The target was an ABM domain-containing protein from Actinomycetes.

Its sequence: MSVIELTTFTVKPEKTAALLAARPGMLRAFREDRRGFLDACLVRVADDTWLDFVEWTDDAAWDESKAKAANRPEIAEFFAAIDELVSVRRGVRYDDAADGARVVRTISPGPEPSQAG

The starting nanobody, numbered sequentially along the chain: QVQLQESGGGLVQAGGSLRLSCAAAGRTFSIDAMGWFRQAPGKEREFVGTMIWRKGTAYYADSVKGRFIISRDNAKNTVYLQMNSLKPEDTAVYYCAATREGSFTEIAIDYWGQGTQVTVSS

Here is the predicted structure of the unmutated complex.
Amino acid sequence: MSVIELTTFTVKPEKTAALLAARPGMLRAFREDRRGFLDACLVRVADDTWLDFVEWTDDAAWDESKAKAANRPEIAEFFAAIDELVSVRRGVRYDDAADGARVVRTISPGPEPSQAG
Amino acid sequence: QVQLQESGGGLVQAGGSLRLSCAAAGRTFSIDAMGWFRQAPGKEREFVGTMIWRKGTAYYADSVKGRFIISRDNAKNTVYLQMNSLKPEDTAVYYCAATREGSFTEIAIDYWGQGTQVTVSS
Repeated sequence: MSVIELTTFTVKPEKTAALLAARPGMLRAFREDRRGFLDACLVRVADDTWLDFVEWTDDAAWDESKAKAANRPEIAEFFAAIDELVSVRRGVRYDDAADGARVVRTISPGPEPSQAG
Repeated sequence: QVQLQESGGGLVQAGGSLRLSCAAAGRTFSIDAMGWFRQAPGKEREFVGTMIWRKGTAYYADSVKGRFIISRDNAKNTVYLQMNSLKPEDTAVYYCAATREGSFTEIAIDYWGQGTQVTVSS
């Protein structure tokens, strides 16, 4: 049963471009280094406020990721763009992949190498 | 509610070794992880490594992996950083850090030590 990390944070306006520029490298580093990383979706919910929706295979995978912190420079670069942590919430995904699709992905015009079925 | 005290900093030649200690006092039963950050002059503070207390598992920044070893003494609530094969770029103030919730992302750190200077001469 997969676990959802729901992190809300602020970003100063002058750091928005840096946050977005760092995101692909951070995701690549997560795919390479974070056991049990399934997917992530970065959402802007207000002018300065963002939600990072991250899916893990289980709590142990998320705990390991929390402990690894900014161990990779690409992850450190993404974290450095964040101003303030607003909240961290734990969710459990009820729309399981057993139904054949993840809620947060779009119908793909091309290959999606991070999606595993 | 938790106090962290570092020791063991100093001057060392490149290629040398140094061991830092950090003792935790106070309400230490709530600590999930302890570890180290460092800050070089003019740079942002960066993650060095963490020890997950209950499991005894350590994780490291890529830049120090294979050279630095974190260990613990449960009876003393103390974490150690053994720094081997030191390079001039390891020169920094080293901070002990602890968290109650297992995240070692800098903004999630609950307790910081005062820092100890490590200087690696070339």

Every structure and every change in binding you'll hear about was predicted by computation, and none was measured.

In the first step, the S103Q variant was compared with the starting design, our baseline, and its predicted binding was judged about equivalent. Ser103, in the binder's CDR3 loop, rested against the target's Lys66, and glutamine did the same. The longer polar side chain found no new partner, so the baseline stayed.

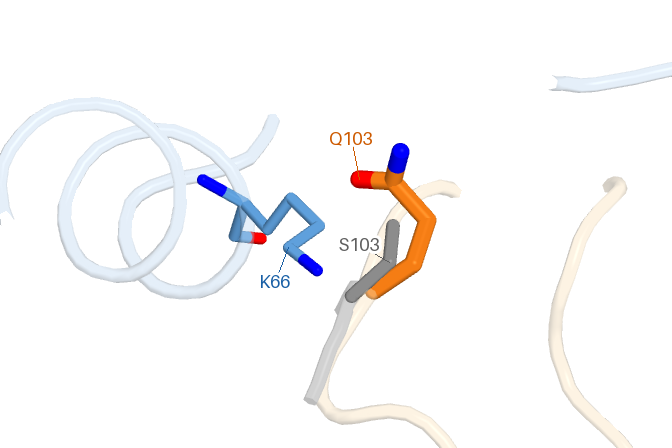
S103Q beside the target's Lys66, with the old side chain in gray, the new one in orange and target residues in blue. Only one of the repeated predictions is pictured each time, with dashes for its possible hydrogen bonds; the text counts only contacts that most of the models share.

Carrying E101D, the binder formed a predicted interaction stronger than the baseline's. The edit shortened a CDR3 side chain by one carbon and kept its negative charge. Both glutamate and aspartate only grazed the target's Lys66, so the contacts didn't explain the gain. Asp101 joined the baseline.

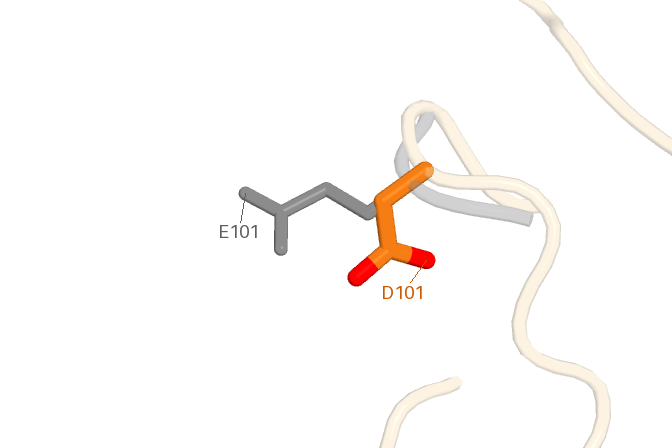
E101D, with no target residue near enough to draw.

Next, I52V with S103K on the target: a probable large impairment of predicted binding. Ile52, in CDR2, had lain against the target's Ala67, and Ser103 against Lys66, but the variant couldn't be placed reliably. Valine may have fallen short, or the new lysine may have repelled Lys66; this step couldn't separate the two.

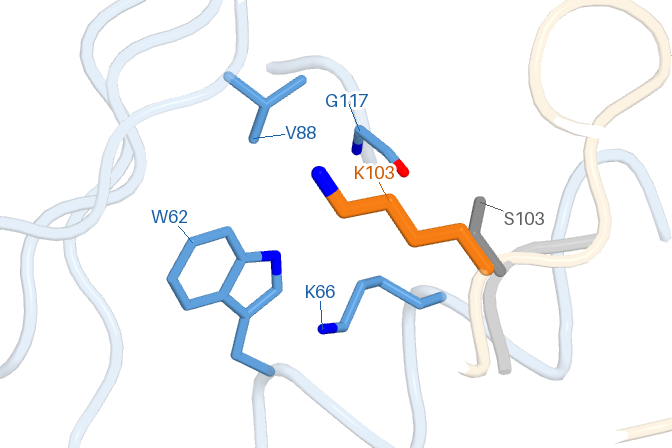
S103K laid onto the baseline's pose, near the target's Trp62, Lys66 and Val88.

Here's my read on T105S: probably a large loss in predicted affinity. Serine still met the target's Phe79 from CDR3, but without threonine's methyl group, which presumably suited that aromatic ring. Elsewhere, the binder's framework Asp62 stopped packing against the target's Arg72, so the effect seemed to travel. Thr105 stayed.

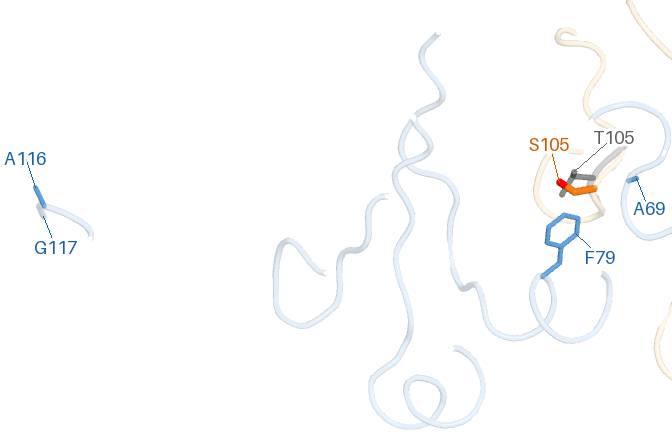
T105S with the target's Ala69 and Phe79.

The Y59Q variant was weighed against the baseline, and its predicted binding was judged far worse. Tyr59, in CDR2, had stretched across the target's helical Glu64, Ala67 and Lys68. With glutamine, no dependable binding arrangement emerged. I'd infer that a flexible amide was a poor substitute for that broad, flat ring.

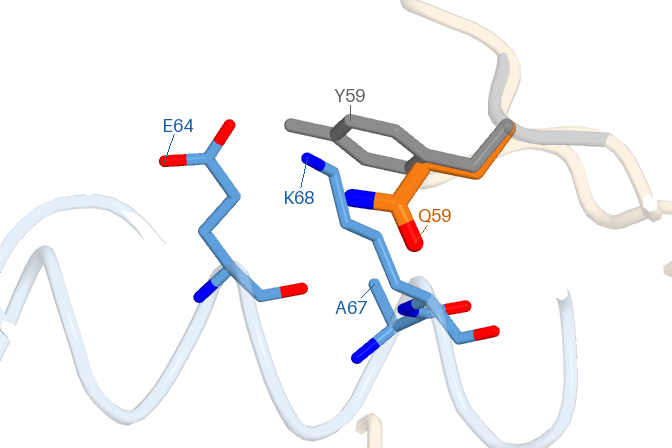
Y59Q laid onto the baseline's pose, beside the target's Glu64, Ala67 and Lys68.

With I107P, the binder's modelled interaction was weaker than the baseline's. Ile107, in CDR3, sat against Leu85 on a target strand, and proline kept that contact. Proline has less reach and restricts the backbone, though, and either might have spoiled the fit.

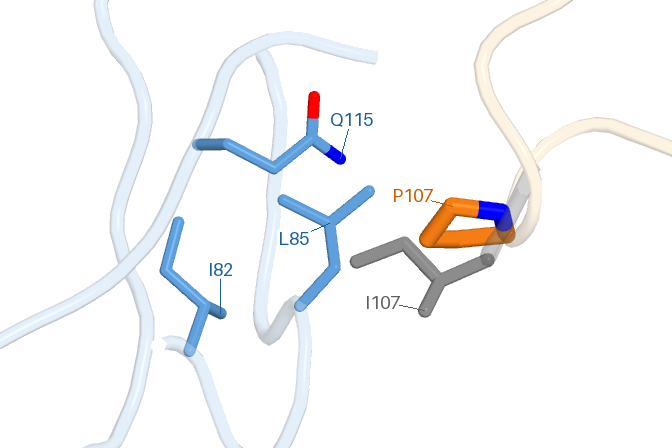
I107P near the target's Ile82 and Leu85.

F104G together with T105R: a probable severe impairment of modelled binding. The binder's Phe104 had made a backbone-to-backbone hydrogen bond with the target's Lys66, while Thr105 touched Phe79. The variant's position on the target was uncertain. Glycine could have loosened the loop, and arginine could have crowded Phe79, but I couldn't assign the blame.

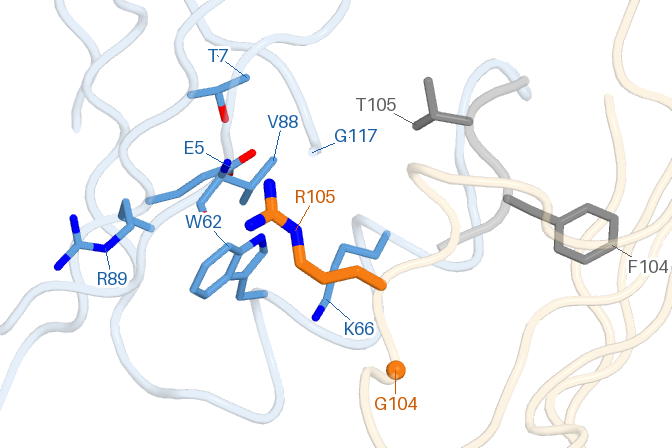
F104G and T105R laid onto the baseline's pose, with target residues including Trp62, Lys66 and Val88.

My read on I52S was a probable steep drop in computed affinity. The binder's Ile52 had covered the methyl group of the target's Ala67, and with serine there was no trustworthy pose. This time the edit came alone, which suggested that the position needed hydrophobic bulk.

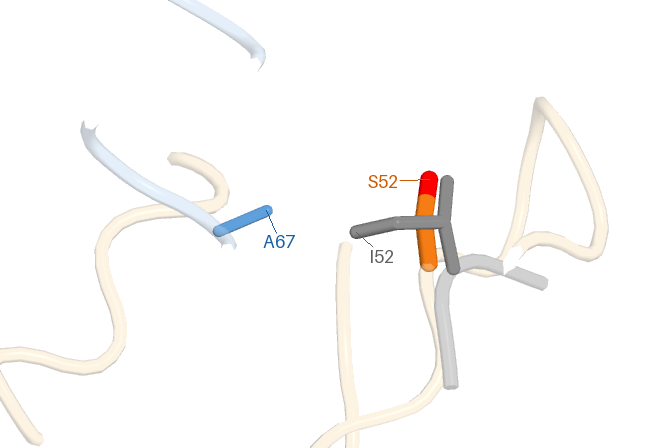
I52S beside the target's Ala67.

The variant with T50L and I107T was assessed next, and its predicted binding was judged far below the baseline's. Thr50, in CDR2, had hydrogen-bonded to the backbone of the target's Ala67, and Ile107 had leaned on Leu85. No convincing complex emerged. Leucine's side chain can't make that bond, and threonine offers less nonpolar surface, so either edit could have been responsible.

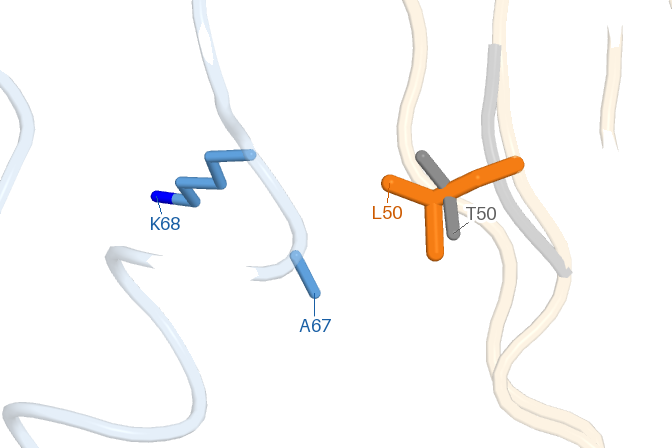
T50L laid onto the baseline's pose, near the target's Ala67 and Lys68.

Carrying I107L, the binder was predicted to hold the target more strongly than the baseline did. Isoleucine had packed only against the target's Leu85, whereas leucine reached Ile82 and Glu84 as well. These side chains are isomers, so moving the branch one carbon outward apparently gave a better fit. Leu107 joined Asp101 in the baseline.

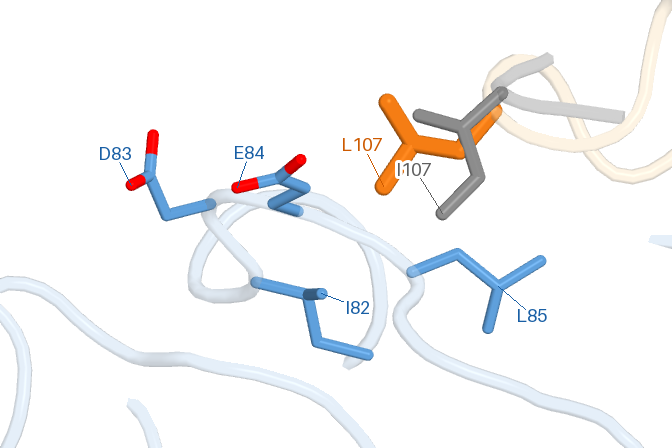
I107L with the target's Ile82, Asp83, Glu84 and Leu85.

T50N plus L107P on the target: a probable impairment, by prediction. Asn50 preserved the hydrogen bond to the backbone of the target's Ala67 but gave up threonine's packing there. Pro107 kept only Leu85, losing Ile82 and Glu84. Proline had already fared poorly alone, so asparagine's own effect remained unclear.

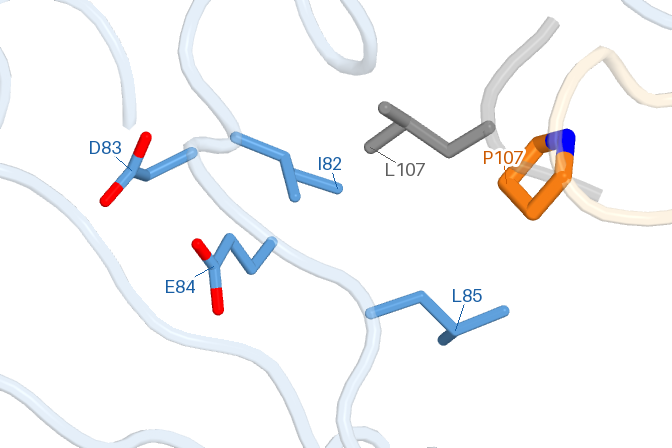
L107P with the target's Ile82, Asp83, Glu84 and Leu85.

For L107R, my read was a likely loss in predicted affinity. Arginine made hydrogen bonds to the target's backbone at Phe79, Ile82 and Asp83, and still lay against Ile82, but it let go of Glu84 and Leu85. The new bonds apparently didn't repay the lost packing and the cost of pulling a charge away from water.

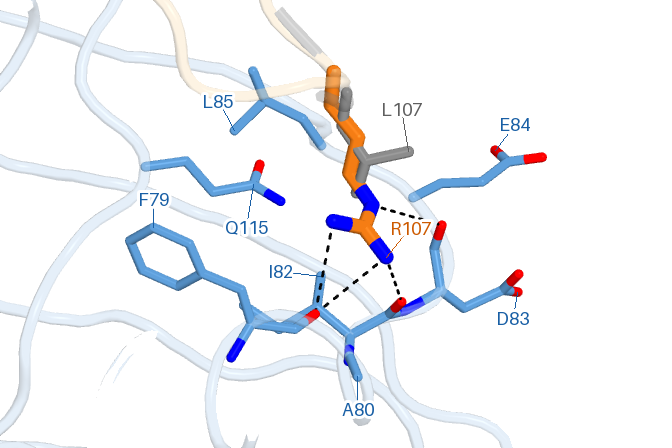
L107R among target residues including Phe79, Ile82, Asp83 and Leu85.

The D101L variant was set against the baseline, and its computed binding was judged much worse. Asp101 had only brushed the target's Lys66, and leucine made no lasting contact. The binder's Thr50 also lost its hydrogen bond to the target's Ala67. Perhaps the acidic residue helped shape CDR3 or drew on the lysine's charge from a distance.

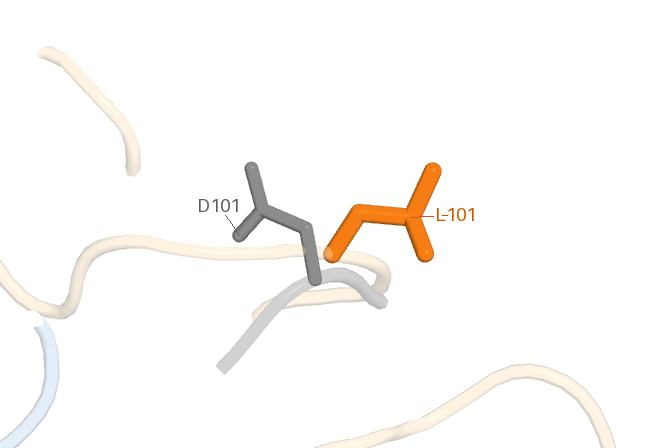
D101L, with no target residue within drawing range.

With F104V, the binder's predicted interaction was far weaker than the baseline's. Phe104 had bonded to the target's Lys66 through its backbone, which valine could in principle do too, yet the variant couldn't be positioned with confidence. The contact alone didn't explain that. The aromatic ring may have supported the loop's shape.

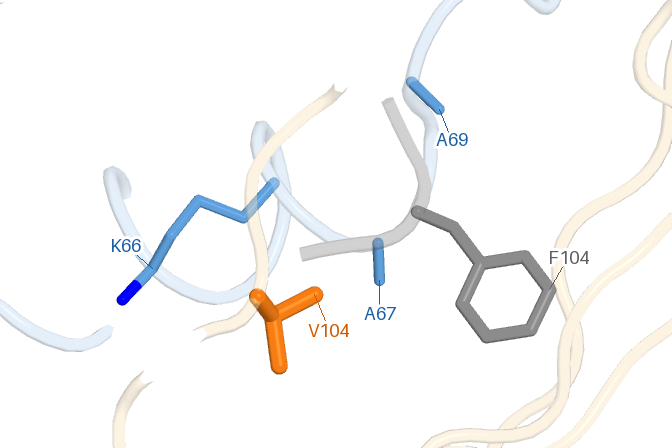
F104V laid onto the baseline's pose, near the target's Lys66, Ala67 and Ala69.

D32K with S103N on the target: a probable improvement in modelled binding. Position 32, in CDR1, reversed its charge but had no stable target contact before or after. Asn103 rested against the target's Lys66, just as serine had. The contacts didn't account for the gain, and neither edit was tested alone. Both entered the baseline.

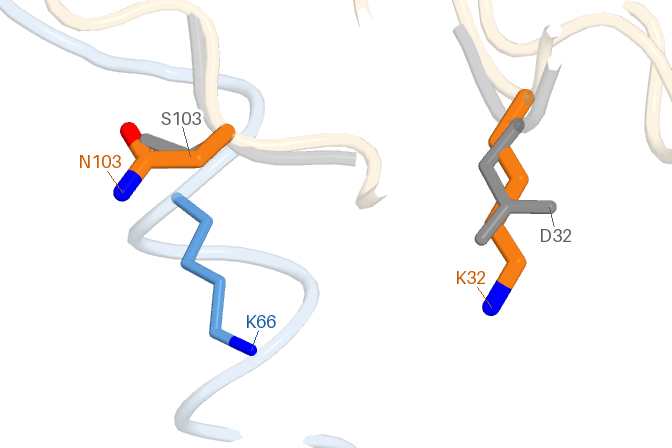
S103N and D32K, with the target's Lys66.

Here's how I read G102A with L107Y: probably a loss in expected affinity. In CDR3, Ala102 skimmed the target's Lys66 and Ala67 as glycine had. Tyr107 kept Leu85 but lost Ile82 and Glu84. The ring may have fitted poorly, although giving up glycine's flexibility could also have mattered.

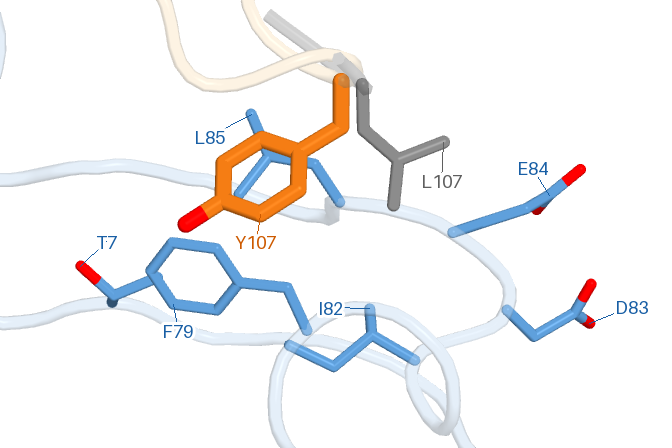
L107Y near target residues including Phe79, Ile82, Glu84 and Leu85.

The L107S variant was compared with the baseline, and its predicted binding was judged far worse. Leucine had spanned the target's Ile82, Glu84 and Leu85, whereas serine yielded no reliable pose. A small polar side chain presumably left that largely hydrophobic patch uncovered.

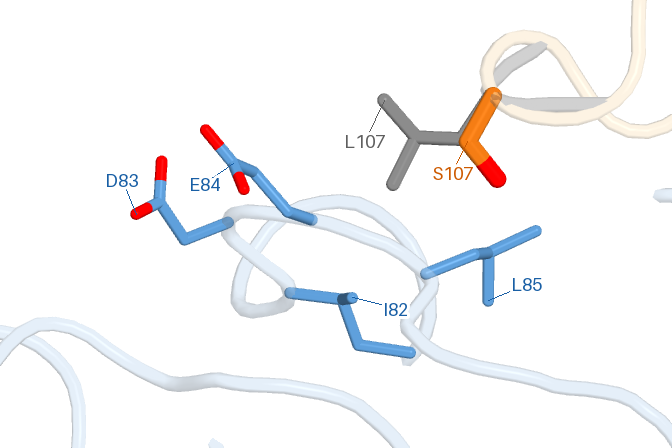
L107S laid onto the baseline's pose, beside the target's Ile82, Asp83, Glu84 and Leu85.

The best design therefore carried D32K, E101D, S103N and I107L. It was predicted to bind far better than the starting nanobody, with a confidently modelled interface.

Its sequence: QVQLQESGGGLVQAGGSLRLSCAAAGRTFSIKAMGWFRQAPGKEREFVGTMIWRKGTAYYADSVKGRFIISRDNAKNTVYLQMNSLKPEDTAVYYCAATRDGNFTELAIDYWGQGTQVTVSS

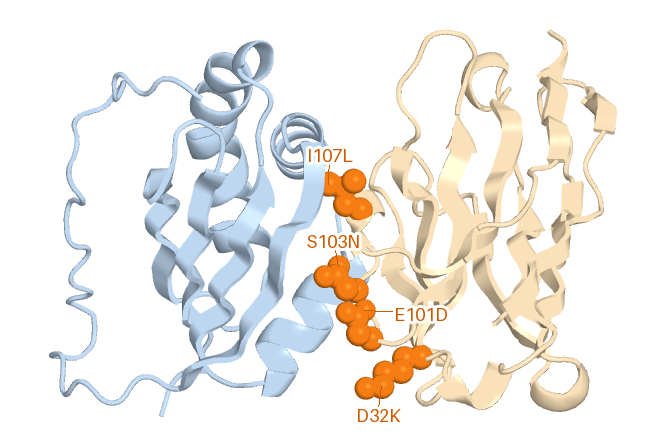
The whole final complex, with the target in pale blue, the binder in pale orange and the side chains that differ from the start as orange spheres.

So what did this target want? Around its Glu64 to Lys68, the predictions favored the binder's aromatic Tyr59, hydrophobic Ile52, and Thr50, which both packed and hydrogen-bonded at Ala67. In the framework, Phe47 covered the target's Lys68 through Asn71, and Asp62 made a backbone hydrogen bond with Asn71 and a salt bridge with Arg72. Neither framework position was edited, so their alternatives went untested.

In CDR3, the predictions favored a short acidic residue at 101, phenylalanine at 104, threonine against the target's Phe79 at 105, and leucine at 107 to span Ile82, Glu84 and Leu85. Position 103 accepted neutral polar side chains, with asparagine favored only in the company of the binder's Lys32.

They argued against trimming the side chains at 52, 104 or 105, replacing Tyr59's ring with an amide, putting leucine at 101, or placing proline, serine or arginine at 107. At that position, well-fitted hydrophobic packing was predicted to be worth more than added hydrogen bonds.